Substitutions in an antibody Fv against UPF0102 protein A2166_04440

The target is A2166_04440, a bacterial protein of the UPF0102 family. Its site spans helices, strands and loops, mixing charged and polar side chains with hydrophobic ones.

Target sequence: MFKKHLESGKSGEELAAVLLRENGYKIIARNYKTKLGEIDIIAKDKDTLCFVEVKLRNSDKFGLPQEAVLKSKQLHIAKTALSYLKENNLLDAKARFDVVAINYSEKDKPCLDLIKDAFELDERYVI

Starting antibody Fv: VH: QITLKESGPTLVKPTQTLTLTCTFSGFSLNVNGLEFSWIRQPPGKALEWLASIFGLVQNSYNPSLKSRLTVTKDTSKNQVVLTMTNMDPVDTATYYCARSDGNYLAYWGQGTLVTVSS VL: DIQMTQSPSSLSTSVGDRVTITCRASQDINNWLAWYQQKPGKAPKLLIYDATSLQSGVASRFSGSGSGTDFTFTISSLQPEDVATYFCQQAYIYPLTFGQGTKLEIK

The two are predicted to dock like this:
């Protein structure tokens, strides 16, 4: 991987897409939008449909997950994911929410962490 | 047993629109979680990927042909449909539909030769 | 777009010989490479996926190796029924792209 060139020439979302592919994910869609929110990356990890949030991380002082996605944003991501599932008739699919955290504390060499199953669907949708 | 079969015209005149239908069977699970693709092969030449569809509306197109291609899926009929506008003699090829297993094209139809000539 | 370059373009060998075909990607594709066999008038058949993994129902004489940009397909002992055209395909990013093929014949 061309750390210096890729880091200076690529957005955080593009770096995340590279990391996901290196971890065996197939990218299905990027920047899926509804009036209630956006999913940064939609991908498959084997037979699991993954809704991926790309998050800037300012510190790695704690263990994973080091930056939680706010509950309000989790709700918007969940509603947007549900819209995607409905639009594609995939409500019975195996699905998961993942996070790619990008740490820019080393400005020219961001560190990326893939956090599988980083948060669950809002309990209002589980019952 | 999984099967795919291409159907449609075998002879098309230049400028006409080609419509091909892929009919699939042998699936017991939600077919919207499956990715289907159209690939063509001119006689004696390499395979060229045209389009893929995941779910009902998640499409990808070969950028060199994007303005000419539309792919749709009708799960009630077990069909994936390719439409390609403004056909030209260079588009003469065998057209295949295929289904992915994981990330690779594991199941193929027999193909249909489409000849474009005056 | 990712270009896939195969070599050789054709190969003529004897039954029982070891066959080696190479494929080079124009950029790093990790292990996201497949090998297909196509007999005349037939659809391609998937042999190898993820660069090295044998598809179910495929004979063990077929194998693949490599990662990144350089990939190799091997038939350990050529059989008469292996006469076909073989090609690689990258599945790393759209557009999906194929090698131009290697026509394999028996002397």
């Amino acid at each position: 991987m061309f750390k210096k060139h890729l880091e200076s020439g690529k957005s955080g979302e593009e770096l995340a897409a590279v990391l996901l592919r290196e971890n065996g994910y197939k990218i299905i869609a990027r920047n899926y939008k509804t009036k209630l929110g956006e999913i940064d990356i939609i991908a498959k990890d084997k037979d699991t449909l993954c809704f991926v949030e790309v998050k800037l991380r300012n510190s790695d002082k704690f263990g994973l997950p080091q930056e939680a996605v706010l509950k309000s944003k989790q709700l918007h991501i969940a509603k947007t994911a549900l819209s995607y599932l409905k639009e594609n008739n995939l409500l019975d699919a195996k699905a998961r929410f993942d996070v790619v955290a990008i740490n820019y504390s080393e400005k020219d060499k961001p560190c990326l962490d893939l956090i599988k199953d980083a948060f669950e669907l809002d309990e209002r949708y589980v019952i | 047993q999984i099967t795919l079969k291409e159907s449609g015209p075998t002879l098309v005149k230049p400028t006409q629109t080609l419509t091909l239908t892929c009919t699939f069977s042998g699936f017991s699970l939600n077919v919207n979680g499956l990715e289907f693709s159209w690939i063509r092969q001119p006689p004696g030449k390499a395979l060229e990927w045209l389009a893929s569809i995941f779910g009902l509306v998640q499409n990808s197109y070969n950028p060199s042909l994007k303005s000419r291609l539309t792919v749709t899926k009708d799960t009630s009929k077990n069909q994936v449909v390719l439409t390609m506008t403004n056909m030209d003699p260079v588009d003469t090829a065998t057209y295949y539909c295929a289904r992915s297993d994981g990330n690779y094209l594991a199941y193929w139809g027999q193909g249909t030769l489409v000849t474009v000539s005056s | 777009d990712i270009q896939m370059t195969q070599s050789p373009s054709s190969l003529s060998t004897s039954v029982g010989d070891r066959v080696t075909i190479t494929c080079r990607a124009s950029q790093d594709i990790n292990n996201w490479l497949a090998w297909y066999q196509q007999k005349p008038g037939k659809a391609p058949k998937l042999l190898i996926y993820d660069a090295t993994s044998l598809q179910s129902g495929v004979a063990s004489r077929f194998s693949g190796s490599g990662s990144g940009t350089d990939f190799t397909f091997t038939i350990s002992s050529l059989q008469p029924e292996d006469v076909a055209t073989y090609f690689c395909q990258q599945a790393y990013i759209y557009p999906l792209t194929f090698g131009q093929g290697t026509k394999l014949e028996i002397k």

All structures and binding effects here are computed, not measured. Binder residues are marked HC (heavy chain) or LC (light chain), and unmarked residues belong to the target. Numbering runs sequentially along each chain.

In the starting model, HC Phe54 lies against Ile28, Lys44, Leu49 and Leu90, while HC Glu35 forms a salt bridge with Lys26. LC Trp32 covers Arg21 and the stretch from Gly24 to Lys26. Each design modifies the working design, meaning the best so far, and is compared with it.

Design 1. Q: Is HC p.Val57Asp + LC p.Ile93Thr + LC p.Tyr94Pro predicted to weaken the interaction? A: Yes, greatly. HC Val57 rests against Glu87, LC Ile93 against Arg21, and LC Tyr94 grazes Lys26 and Ile27. Aspartate may repel Glu87, and proline may distort its loop, but the variant has no reliable pose to check.

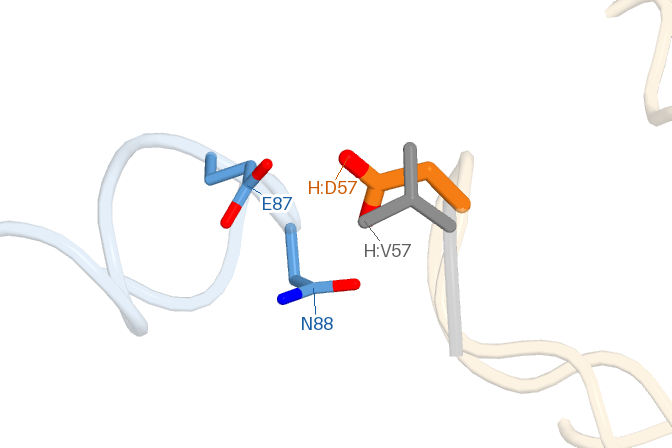
HC p.Val57Asp is overlaid on the earlier pose near Glu87 and Asn88, with the old side chain gray, the new orange and target residues blue. The close-ups each come from a single predicted structure, whose polar contacts are dashed; the text goes by what most predictions agree on, which may be fewer bonds.

Design 2. Q: Could HC p.Gly33Asp boost predicted binding? A: No, it likely reduces binding sharply. HC Gly33 only brushes Lys44 and Leu90. Aspartate adds bulk and charge, but its placement is uncertain, and the contacts do not explain the loss.

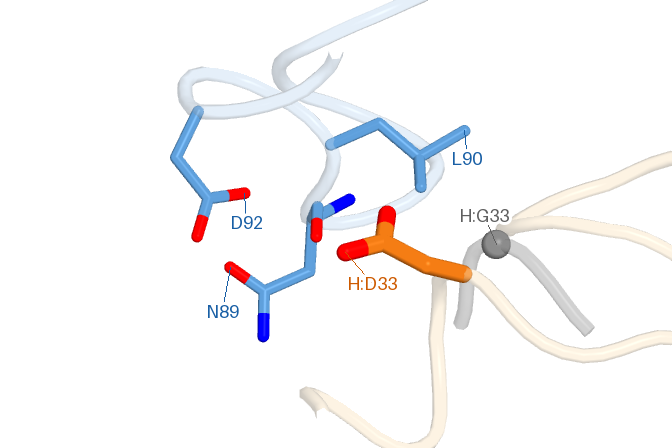
HC p.Gly33Asp is overlaid on the earlier pose near Asn89, Leu90 and Asp92.

Design 3. Q: What's the verdict on HC p.Leu56Lys + HC p.Val57Thr + LC p.Ile93Thr? A: Unfavorable: much weaker predicted binding. HC Leu56 and HC Val57 both hydrogen-bond to Asn88 through their backbones, and LC Ile93 leans on Arg21. Three hydrophobic side chains turn polar or charged together, and no trustworthy pose shows which matters.

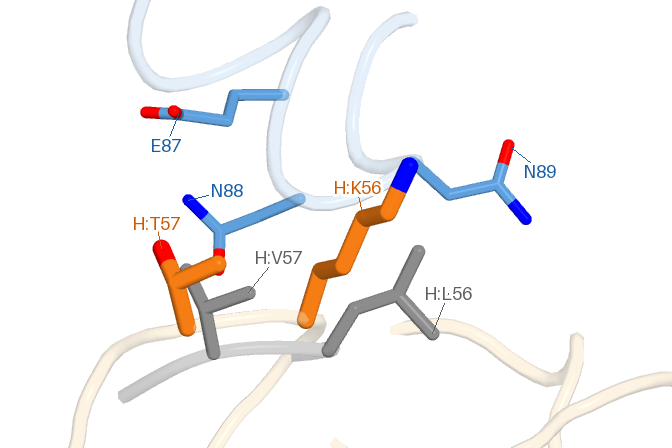
HC p.Leu56Lys + HC p.Val57Thr appears with Glu87, Asn88 and Asn89.

Design 4. Q: Does HC p.Asn30Val + HC p.Asn32Pro + HC p.Ser100Ala weaken the modelled interaction? A: Yes, severely. Both asparagines hydrogen-bond to the Asn89 backbone, HC Asn30 also bonds to Asp92, and HC Ser100 skims Lys26. The new contacts are unresolved, but valine and proline side chains cannot form hydrogen bonds, which may account for the drop.

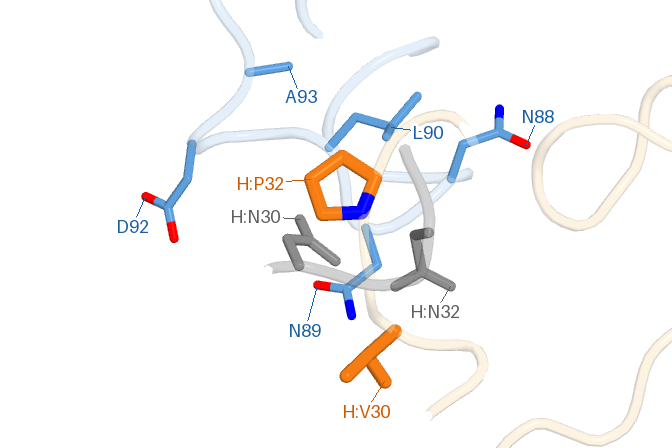
HC p.Asn30Val + HC p.Asn32Pro appears with Asn89, Leu90 and Asp92.

Design 5. Q: Could HC p.Gly33Lys + HC p.Leu56Gly + HC p.Asn103Phe raise computed affinity? A: No, it is expected to fall steeply. Glycine removes the side chain that lay against Asn88, and phenylalanine replaces a polar neighbor of Lys26. The new lysine might also repel Lys44. Without a dependable pose, these remain possible causes only.

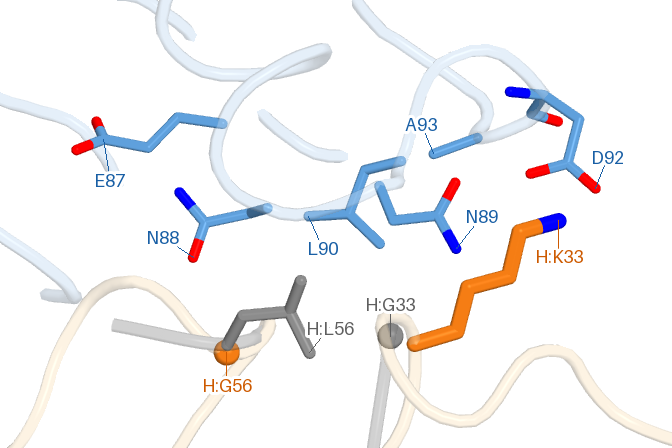
HC p.Gly33Lys + HC p.Leu56Gly is overlaid on the earlier pose near Asn88, Asn89 and Leu90.

Design 6. Q: What's the verdict on HC p.Val57Ala + HC p.Gln58Phe + LC p.Trp32Met? A: Unfavorable: far weaker modelled binding. HC Gln58 touches Ile28 and Ala29 and hydrogen-bonds to the Ile28 backbone, a bond phenylalanine cannot make. Alanine offers Glu87 less surface, and methionine lacks the broad ring of LC Trp32. Any of these could contribute, as the variant cannot be placed reliably.

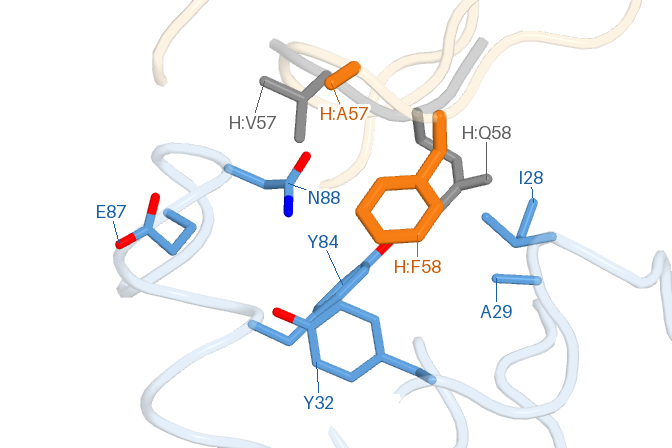
HC p.Val57Ala + HC p.Gln58Phe appears with Ile28, Ala29, Glu87 and Asn88.

Design 7. Q: Does HC p.Asn30Ser + HC p.Gly102His + LC p.Tyr92Arg weaken predicted binding? A: Yes, plainly, though less drastically than the preceding designs. Serine may be too short to keep the bonds to Asn89 and Asp92, and histidine adds bulk near Lys26. LC Tyr92 lies against Arg21, which could repel an arginine. The new geometry is uncertain, and the start remains the working design.

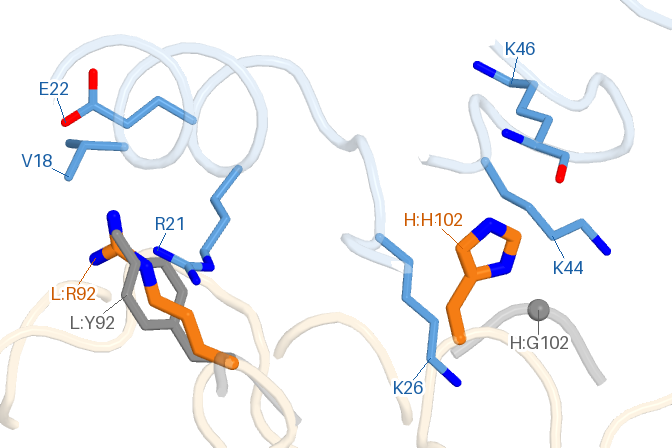
HC p.Gly102His + LC p.Tyr92Arg is overlaid on the earlier pose near Arg21, Glu22, Lys26 and Lys44.

Design 8. Q: Could HC p.Gly33Asp + LC p.Ile93Asp boost predicted binding? A: Yes, it likely does, and both substitutions enter the working design. HC Asp33 forms a salt bridge with Lys44 and rests against Leu90. LC Asp93 keeps isoleucine's contact with Arg21 and adds a salt bridge. Elsewhere, HC Gln58 gains a hydrogen bond to Tyr84, and HC Phe54 loses contact with Lys44. Since HC p.Gly33Asp alone fared badly, LC Asp93 seems either to outweigh it or to support a pose in which both charges find partners.

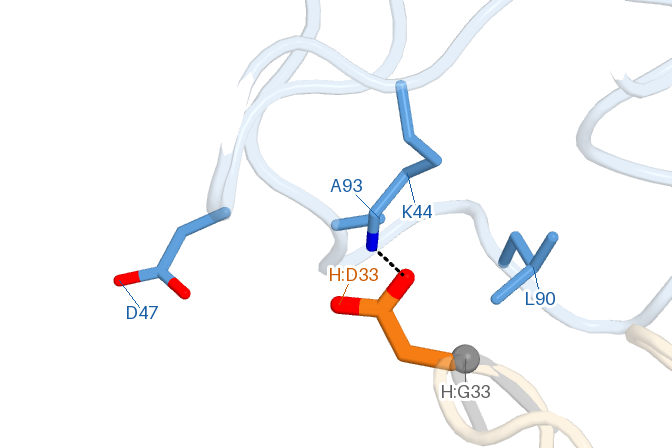
HC p.Gly33Asp appears with Lys44, Asp47, Leu90 and Ala93.

Design 9. Q: What's the verdict on HC p.Leu56Arg? A: Unfavorable: much weaker computed binding. HC Leu56 nestles against Asn88 and Asn89, with its backbone bonded to Asn88. Arginine yields no convincing pose. This single substitution suggests that leucine's compact, uncharged shape suits the spot, even though its neighbors are polar.

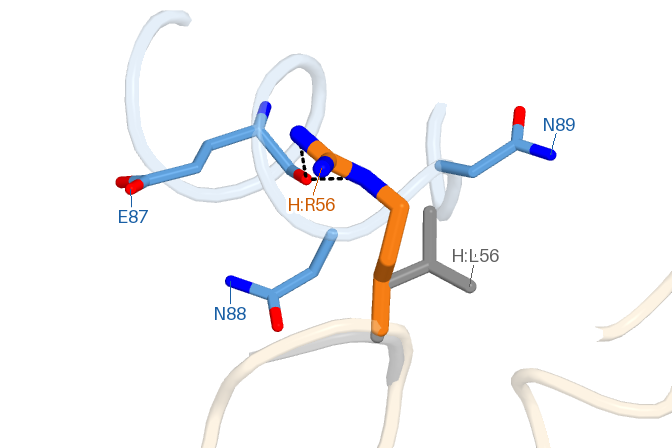
HC p.Leu56Arg appears with Glu87, Asn88 and Asn89.

Design 10. Q: Does HC p.Phe54Arg + HC p.Leu56Ser + HC p.Asn103Asp weaken the modelled interaction? A: Yes, greatly. HC Phe54 covers Ile28, Leu49 and Leu90, a hydrophobic patch probably ill suited to arginine, and serine offers less packing than leucine. Aspartate could in principle pair with Lys26, but no reliable pose supports that.

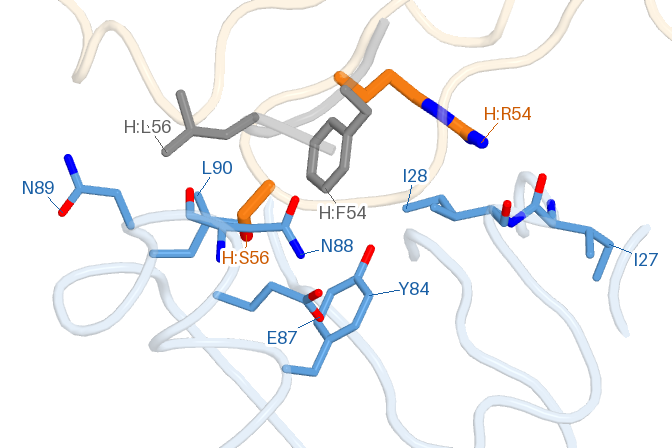
HC p.Phe54Arg + HC p.Leu56Ser is overlaid on the earlier pose near Ile28, Asn88 and Leu90.

Design 11. Q: Could HC p.Gln58Ser + LC p.Tyr92Val raise computed affinity? A: No, a large drop is predicted. HC Gln58 hydrogen-bonds to Tyr84 and the Ile28 backbone, while LC Tyr92 holds Arg21 through packing and a backbone hydrogen bond. The smaller replacements may fall short of these partners, though their positions are unresolved.

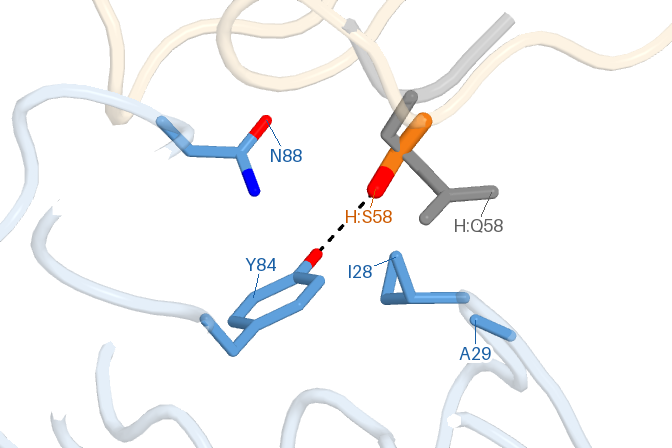
HC p.Gln58Ser appears with Ile28, Ala29, Tyr84 and Asn88.

Design 12. Q: What's the verdict on HC p.Asn32Asp + LC p.Asp93Trp? A: Unfavorable: far weaker predicted binding. HC Asn32 sits against Leu90, where a charge may be costly, and tryptophan cannot keep the salt bridge to Arg21. The complex is too uncertain to separate these effects.

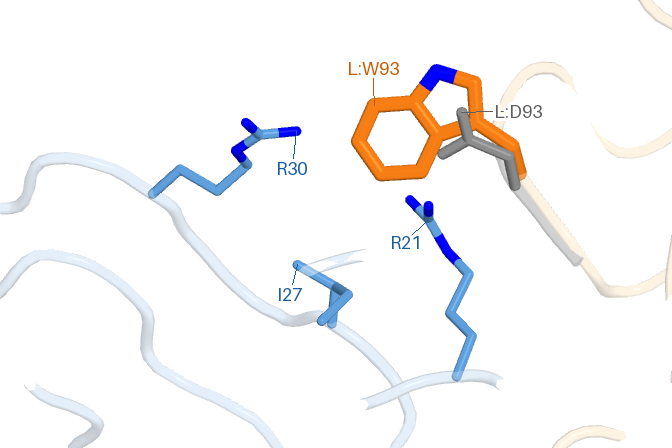
LC p.Asp93Trp is overlaid on the earlier pose near Arg21, Ile27 and Arg30.

Design 13. Q: Is HC p.Gly55Ala + LC p.Tyr92Trp expected to weaken the interaction? A: Yes, severely. HC Gly55 lightly touches Asn88, and LC Tyr92 adjoins Arg21. Alanine may restrict a turn that needs glycine, or tryptophan may crowd Arg21. No dependable pose settles the matter.

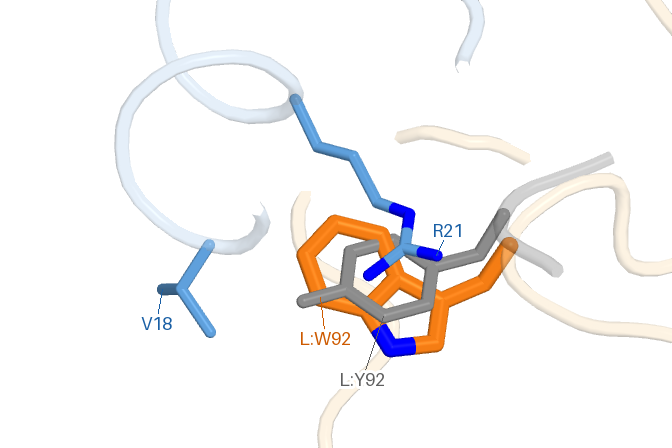
LC p.Tyr92Trp is overlaid on the earlier pose near Val18 and Arg21.

Design 14. Q: Could HC p.Val57Thr boost predicted binding? A: Yes, it likely does, and it joins the working design. Threonine resembles valine in shape but carries a hydroxyl. It keeps the Glu87 contact and the backbone bond to Asn88, and adds packing and another hydrogen bond with Asn88. Those gains apparently outweigh the costs: HC Gln58 trades its hydrogen bonds to Ile28 and Tyr84 for packing against Tyr84, and LC Asp93 loses packing against Arg21. Design 3 also contained this substitution, so its loss probably reflects its other substitutions or the earlier background.

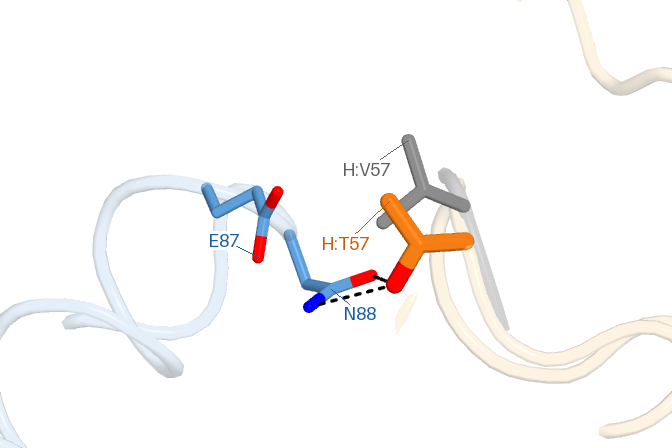
HC p.Val57Thr appears with Glu87 and Asn88.

Design 15. Q: What's the verdict on HC p.Leu34Val + HC p.Ser100Thr + LC p.Asn30Ser? A: Favorable: stronger predicted binding, and all three are kept. HC position 34 has no lasting target contact before or after, HC position 100 loses its faint touch on Lys26, and LC position 30 still just grazes Glu22. LC Asp93 regains its packing against Arg21. The contacts explain little, so the benefit may come indirectly from loop shape.

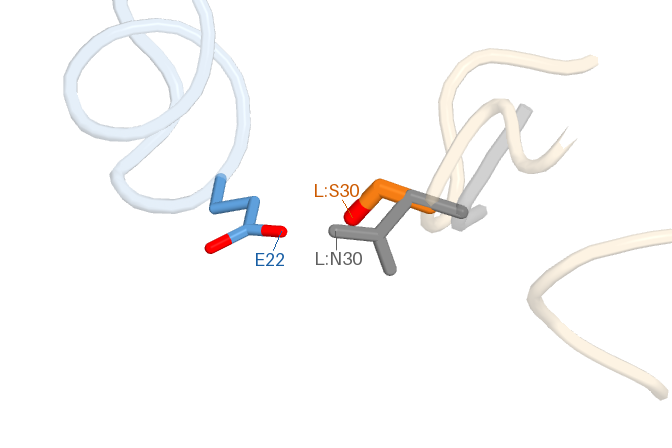
LC p.Asn30Ser appears with Glu22.

Design 15 is the best overall and is predicted to bind far better than the start. It carries HC p.Gly33Asp + HC p.Leu34Val + HC p.Val57Thr + HC p.Ser100Thr + LC p.Asn30Ser + LC p.Ile93Asp.

Final sequence: VH: QITLKESGPTLVKPTQTLTLTCTFSGFSLNVNDVEFSWIRQPPGKALEWLASIFGLTQNSYNPSLKSRLTVTKDTSKNQVVLTMTNMDPVDTATYYCARTDGNYLAYWGQGTLVTVSS VL: DIQMTQSPSSLSTSVGDRVTITCRASQDISNWLAWYQQKPGKAPKLLIYDATSLQSGVASRFSGSGSGTDFTFTISSLQPEDVATYFCQQAYDYPLTFGQGTKLEIK

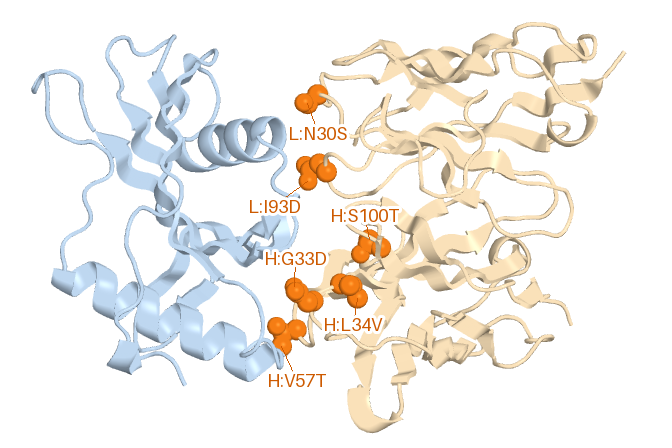
The final complex shows the target in pale blue and the binder in pale orange, with side chains that differ from the start as orange spheres.

What does this target want from a binder? The predictions favor acidic partners for its basic residues: HC Glu35 for Lys26, and HC Asp33 for Lys44 when accompanied by LC Asp93 for Arg21. They favor keeping aromatic surfaces, with HC Phe54 on the hydrophobic patch and LC Trp32 and LC Tyr92 around Arg21, although these were only changed alongside other positions.

From Tyr84 to Asp92, the models favor close fit and neutral hydrogen-bonding groups. Single substitutions support leucine at HC 56 and threonine at HC 57, while grouped ones suggest retaining HC Asn30, HC Asn32 and HC Gln58. The predictions argue against positive charge at HC 56, aspartate at HC 33 on its own, and combinations that shorten contacting side chains or put like charges beside Arg21, Lys44 or Glu87.